Nanobody substitutions against an ADP-ribose pyrophosphatase

A lone tyrosine, set on a strand just after two glycines, stands out in a glutamate-rich site on the target, ADP-ribose pyrophosphatase from Heyndrickxia. The binder is a nanobody, with variable loops called CDR1, CDR2 and CDR3. All structures and binding outcomes here are computed rather than measured.

Target sequence: MLYHNLAVVVMVKNNDGKILLVDHPYRGWEFPGGYVNRGETIKEAAIREVEEETGIHIIISKFLGIEQDVEKMTCIIILEGATVSGELIHSDEHKGVEYFSVDEALNKMEIQKYKERLKHCVMEENIPFVL

Starting nanobody: QVQLVESGGGVVQPGRSLRLSCAASGFTFSTARMGWYRQAPGKQRELVAYIGGYSSYIRYADSVKGRFTISRDNSKNTMYLQMNSLKPEDTAVYYCARRPGGFSGEIYWGQGTQVTVSS

A model of the two together, with the target as the first chain:
Amino acid sequence: MLYHNLAVVVMVKNNDGKILLVDHPYRGWEFPGGYVNRGETIKEAAIREVEEETGIHIIISKFLGIEQDVEKMTCIIILEGATVSGELIHSDEHKGVEYFSVDEALNKMEIQKYKERLKHCVMEENIPFVL
Amino acid sequence: QVQLVESGGGVVQPGRSLRLSCAASGFTFSTARMGWYRQAPGKQRELVAYIGGYSSYIRYADSVKGRFTISRDNSKNTMYLQMNSLKPEDTAVYYCARRPGGFSGEIYWGQGTQVTVSS
Repeated sequence: MLYHNLAVVVMVKNNDGKILLVDHPYRGWEFPGGYVNRGETIKEAAIREVEEETGIHIIISKFLGIEQDVEKMTCIIILEGATVSGELIHSDEHKGVEYFSVDEALNKMEIQKYKERLKHCVMEENIPFVL
Repeated sequence: QVQLVESGGGVVQPGRSLRLSCAASGFTFSTARMGWYRQAPGKQRELVAYIGGYSSYIRYADSVKGRFTISRDNSKNTMYLQMNSLKPEDTAVYYCARRPGGFSGEIYWGQGTQVTVSS
């Protein structure tokens, strides 16, 4: 493959400032997200993936940054979304879906890269970031 | 073992209709992300219609909007594609697909069903 895949992940915040995570069988708790499909905009993919993984409808409120996984040839766009409506559901892709405070999320996340992602996302002086 | 079996293809005249069906087994259908794809000779396989598991999202390729309708019946583990106002450019092998979620890897494909639109 000569080019990178495009993916999006979303820090979804509710009115209480808690963030929405999904519990992946192998990676653990993480931001909802996935690949951007052909013919789909980044915002469309973000809204679709959040709804499909969590049941929650969002609007996109902020661009937070970009991460690059050179080995997997993937560029990951990181967005902030605000909850609009919906009720939490499980997909068979995840073991759980739950809101956490930022501190709770940092404790629940097992992958250090995902912890660093969250830390950058909540530090206004670091936005937007390139990692 | 995921199984996807398409039916309803055939040869029809332009302007006519066909309804494709995809019988699914081997996974939880009611929450699965599903799609119809097609591949014309010498072309790459392309998404025709997408239906989310428990989301309200349905998406169509621009070339079929207003003519094709995707639907699902979770009680029968079956997905459908209603194809109205068929055109010669709709001629292709049509594939049912179970799409992986998020960052998951494999799309599972059916065997395909031929649709031929000719006068």

Numbering runs sequentially along each chain and follows no antibody scheme. Each candidate is made from, and compared with, the best design so far, called the incumbent.

The first candidate changes binder Arg33 to Lys in CDR1 and Ser56 to Arg in CDR2. The starting nanobody cannot be placed reliably on the target, so neither residue has assignable contacts. The model suggests that the pair leaves affinity lower than before. Placement stays uncertain, and neither substitution can be singled out as the cause.

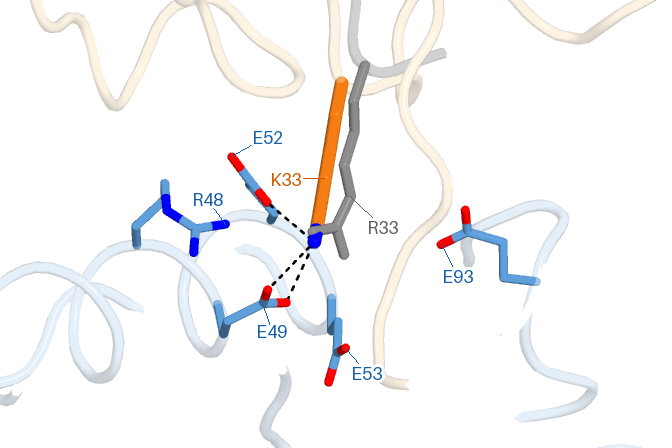
Arg33 to Lys, with the old side chain gray, the new one orange, and target Arg48, Glu49, Glu52, Glu53 and Glu93 blue. Only one of the repeated predictions is pictured each time, with dashes for its possible hydrogen bonds; only those that persist from model to model count as bonds in the text.

Next comes Tyr54 to Phe in CDR2, removing a hydroxyl from a ring whose partners are unknown. The predicted verdict is a roughly equivalent binder, and the incumbent stays. There is still no dependable pose to interpret.

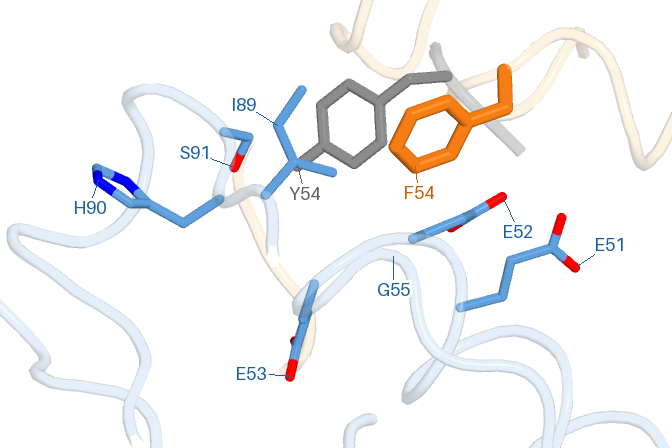
Tyr54 to Phe, with target Glu51, Glu52, Ile89 and their neighbours.

Tyr57 to Thr trades another CDR2 ring, also without known contacts, for a small polar side chain. Its computed effect is to weaken binding. The complex remains ill defined, so a need for the ring's bulk is only a guess.

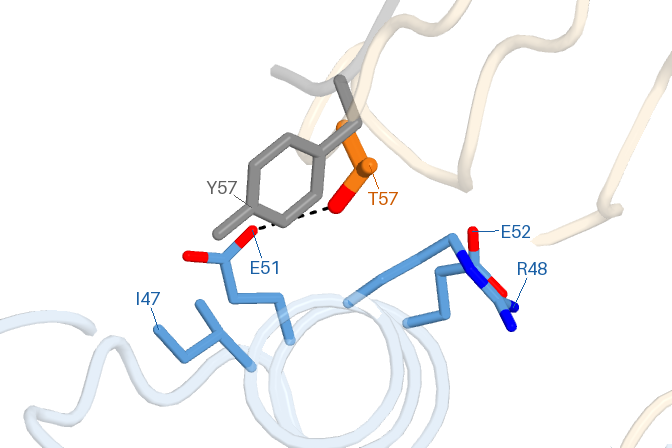
Tyr57 to Thr, with target Ile47, Arg48, Glu51 and Glu52.

Still on the unplaced starting design, a candidate combines Tyr54 to Arg with Gly101 to Ser in CDR3. The model puts its affinity below the incumbent's. No reliable contacts explain this, and either the added charge or the lost glycine could be responsible.

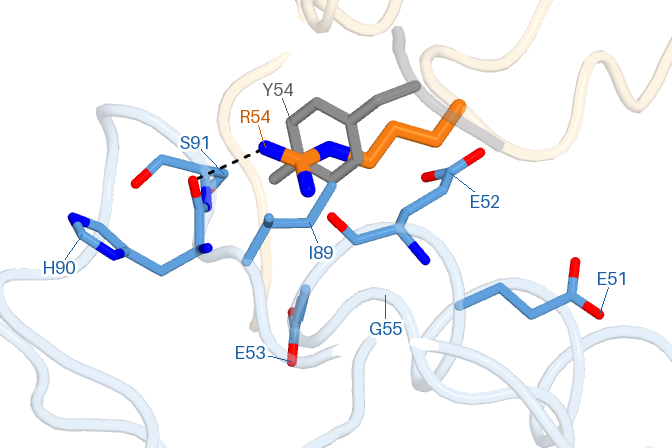
Tyr54 to Arg, with target Glu51, Glu52, Ile89 and their neighbours.

Pro100 to Leu replaces a CDR3 proline whose surroundings are likewise uncertain. The predicted verdict is an improved binder, which becomes the incumbent. The nanobody now has a credible pose, with Leu100 resting against target Glu93. Proline restricts the backbone, so freeing the loop may matter as much as the new contact.

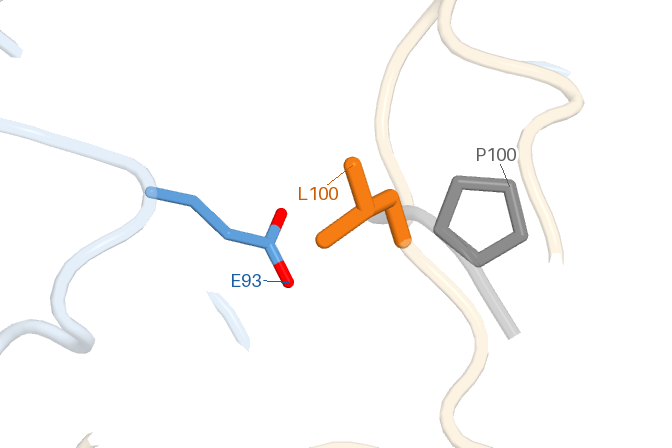
Pro100 to Leu, with target Glu93.

Gly105 to Arg adds a long, charged side chain at a CDR3 position that has no consistent contact with the target. This is predicted to strengthen binding, and it is carried forward. Arg105 hydrogen-bonds to target Asn5 and lies against target Tyr35, the site's lone tyrosine. Arginine probably suits the spot because it offers both hydrogen-bond donors and a broad surface for an aromatic ring.

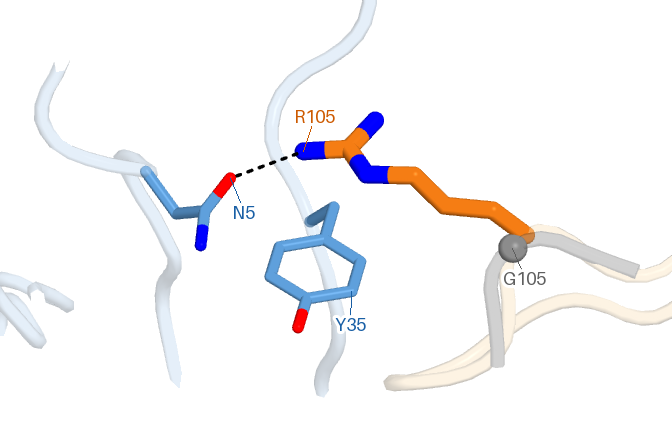
Gly105 to Arg, with target Asn5 and Tyr35.

In CDR2, Gly53 to Pro arrives together with Tyr57 to Phe. The glycine has no regular partner, while the tyrosine leans on target Arg48. The model suggests that affinity rises, and both substitutions join the incumbent. Pro53 meets target Glu52, and Phe57 spreads over Ile47, Arg48, Glu51 and Glu52 of the target helix, although binder Tyr50 loses its packing against that Glu52. Nonpolar rings may fit well over the carbon stems of these charged side chains, but the credit cannot be divided between the two.

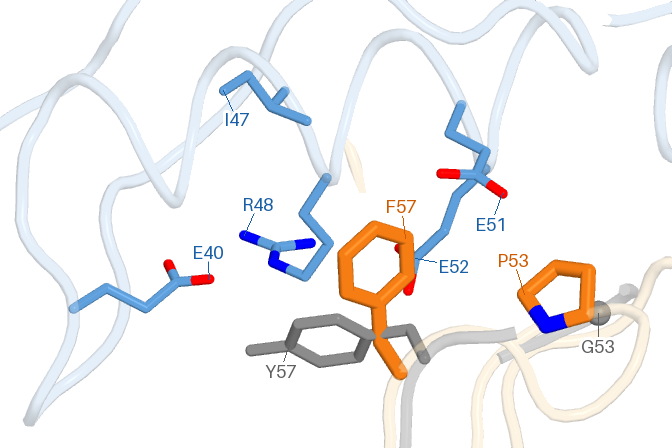
Gly53 to Pro and Tyr57 to Phe, with target Ile47, Arg48, Glu51 and Glu52.

Thr31 to Met lengthens a CDR1 residue that touches Ile89 and Ser91 in a target loop. The computed verdict is an impaired binder. Met31 contacts target His90, Ser91 and Asp92. Binder Arg98 gains a salt bridge to that aspartate, but binder Thr28 loses its hydrogen bonds to it, and binder Phe57 slips off target Glu52. The longer side chain seems to disturb a fit that threonine allows.

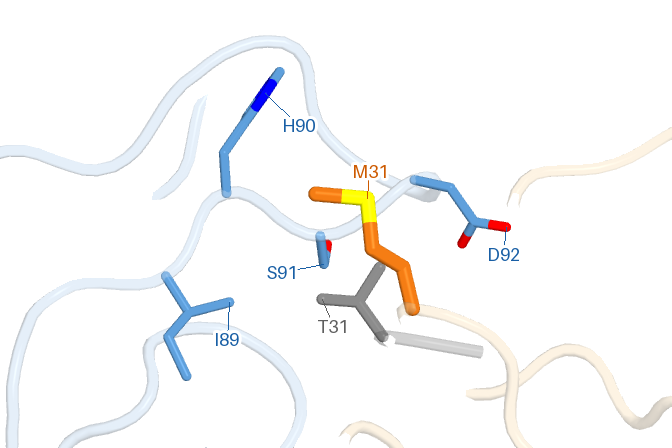
Thr31 to Met, with target Ile89, His90, Ser91 and Asp92.

The next candidate pairs Gly101 to Glu with Gly102 to Ala. Both CDR3 glycines hydrogen-bond through their backbones, Gly101 to target Glu93, and Gly102 to target Glu49 and the backbone of target Tyr35. The predicted effect is to weaken binding greatly. The nanobody no longer settles into a reliable pose. Side chains may crowd this close approach, and an acid may be repelled by the target's glutamates, though neither substitution is tested alone.

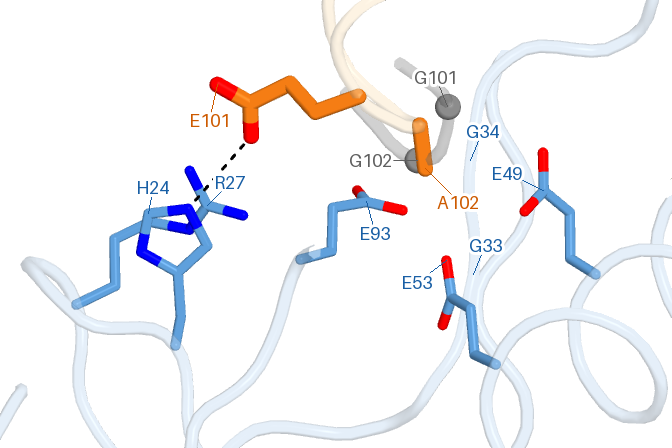
Gly101 to Glu and Gly102 to Ala, with target Gly33, Gly34, Glu49, Glu53 and Glu93.

Phe103 to Leu alters a CDR3 residue that covers Ala7, Val9, Gly34 and Tyr35 on the target's strands. The model suggests that this leaves affinity lower. Leu103 keeps target Gly34 and Tyr35 but misses Ala7 and Val9, and binder Gly102 loses its hydrogen bond to target Glu49. Leucine is hydrophobic, but apparently too small to span the patch.

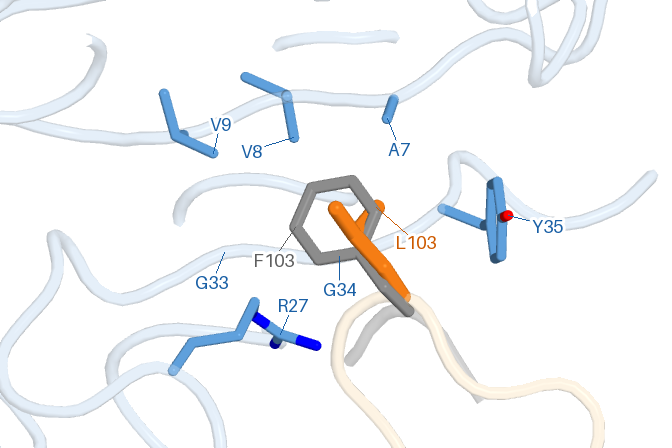
Phe103 to Leu, with target Ala7, Val9, Gly34 and Tyr35.

Tyr54 to Arg now comes alone, on an incumbent in which the tyrosine touches target Ile89. The predicted verdict is an improved binder, and the substitution is kept. Arg54 forms a salt bridge with target Glu51 and hydrogen-bonds to the backbone of target Glu51 and Glu52. Binder Tyr50 regains its packing against Glu52 as binder Phe57 gives it up. A positive charge plausibly complements this acidic end of the helix. The earlier loss alongside Gly101 to Ser may therefore reflect the serine, but the rest of the nanobody also differs between the two candidates.

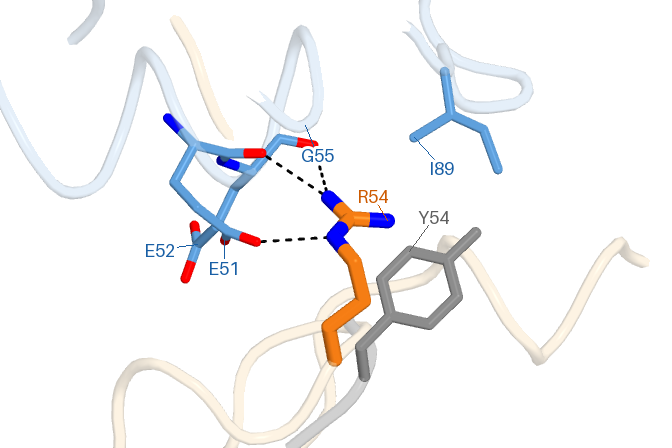
Tyr54 to Arg, with target Glu51, Glu52, Gly55 and Ile89.

Phe103 to Glu puts an acid in place of the ring lying over target Ala7, Val9, Gly34 and Tyr35. The computed effect is to weaken binding sharply. Glu103 touches target Val9, makes a backbone hydrogen bond to target Tyr35 and forms a salt bridge with target Arg117. Binder Arg98 and Arg99 gain polar contacts, binder Gly102 shifts its backbone pairing from target Tyr35 to Gly33, and CDR1 loses some of its hold. The new polar bonds probably cannot repay the cost of losing the ring and putting a charge on a nonpolar surface.

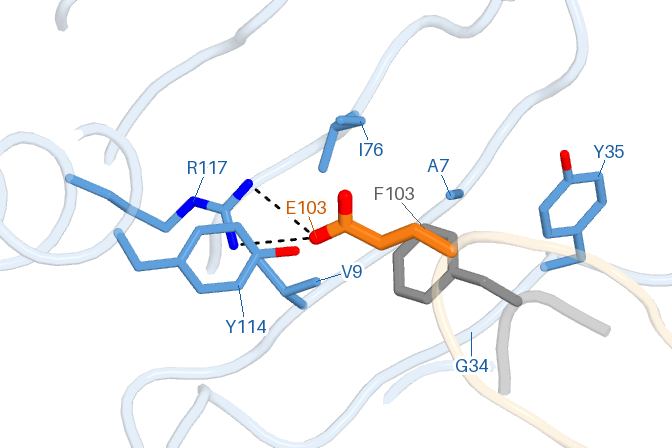
Phe103 to Glu, with target Ala7, Val9, Gly34, Tyr35 and Arg117.

Ser56 to Asn enlarges a CDR2 residue that only grazes target Glu51 and His57. The model leaves affinity about where it was, so serine stays. Asn56 rests against target Glu51 and hydrogen-bonds to it, perhaps merely replacing bonds that both would otherwise make with water.

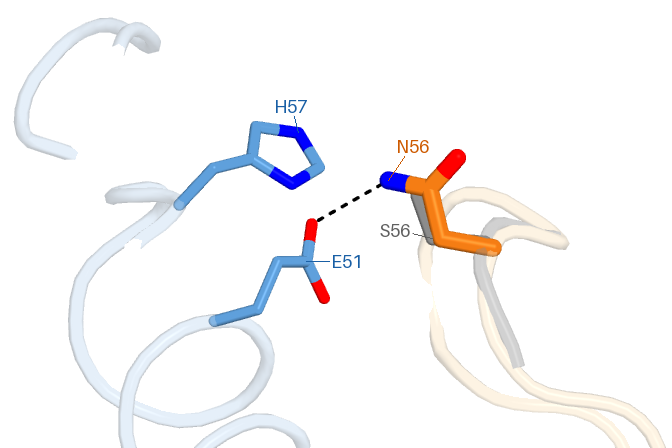
Ser56 to Asn, with target Glu51 and His57.

Leu100 to Tyr introduces a ring where leucine contacts target Glu93. The predicted verdict is an essentially equivalent binder, and leucine remains. Tyr100 touches the same glutamate, while target Asp92 exchanges its hydrogen bonds with binder Thr28 for a salt bridge with binder Arg98. This tolerance fits the idea that the earlier gain owes more to removing proline than to leucine's shape.

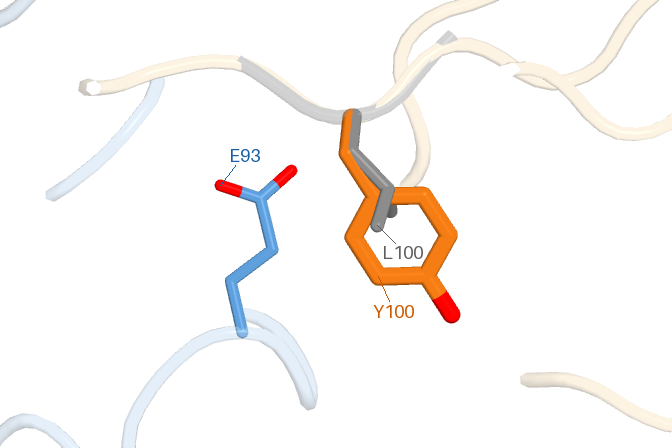
Leu100 to Tyr, with target Glu93.

Phe103 to Val sets a short, branched side chain where the ring meets target Ala7, Val9, Gly34 and Tyr35. Its modelled effect is to weaken binding. Val103 keeps target Gly34 and Tyr35 and adds a backbone hydrogen bond to the latter, but it misses Ala7 and Val9. Hydrogen bonds from binder Arg59 to target Gly39 and from binder Gly102 to target Glu49 also disappear. As with leucine, insufficient reach is the likely cause.

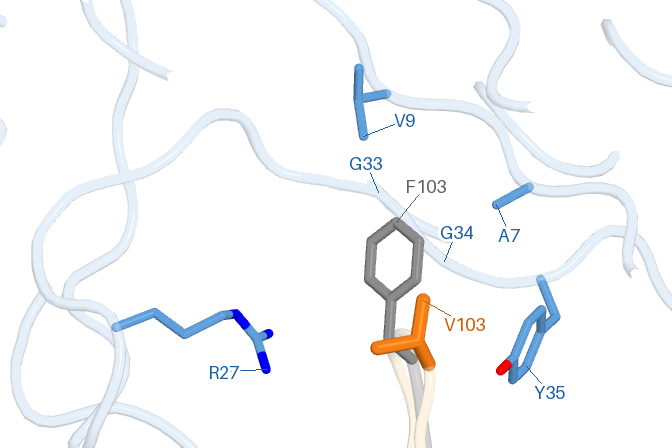
Phe103 to Val, with target Ala7, Val9, Gly34 and Tyr35.

The best design overall carries Gly53 to Pro, Tyr54 to Arg, Tyr57 to Phe, Pro100 to Leu and Gly105 to Arg. It has a confidently modelled interface and is predicted to bind far better than the start.

Final nanobody: QVQLVESGGGVVQPGRSLRLSCAASGFTFSTARMGWYRQAPGKQRELVAYIGPRSSFIRYADSVKGRFTISRDNSKNTMYLQMNSLKPEDTAVYYCARRLGGFSREIYWGQGTQVTVSS

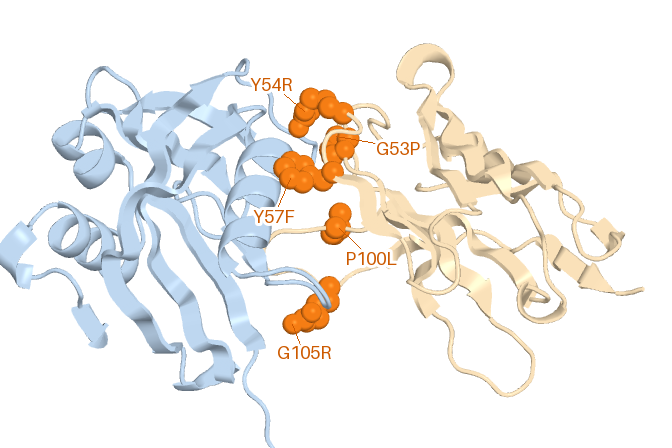
The whole final complex, with the target pale blue, the binder pale orange and side chains that differ from the start as orange spheres.

Against this target, the predictions favor a CDR3 with glycines at 101 and 102 for close backbone hydrogen bonding, phenylalanine at 103 to reach target Ala7 and Val9, and arginine at 105 beside target Asn5 and Tyr35. Binder position 100 accepts leucine or tyrosine.

Along the acidic helix, they favor positive charge with nonpolar packing beside it. Binder Arg54 engages target Glu51, and binder Arg33 forms salt bridges with target Glu49, Glu52, Glu53 and Glu93, though it is never varied alone. Binder Pro53 and Phe57 are supported as a pair, with Tyr50 and Arg59 adding hydrogen bonds nearby. In CDR1, the compact Thr28 and Thr31 fit the target loop from Ile89 to Asp92.

The predictions disfavor proline at binder position 100, methionine at 31, a smaller aliphatic residue at 103 and, tentatively, threonine at 57. The largest expected losses come from putting an acid at 103 or replacing the CDR3 glycine pair with glutamate and alanine.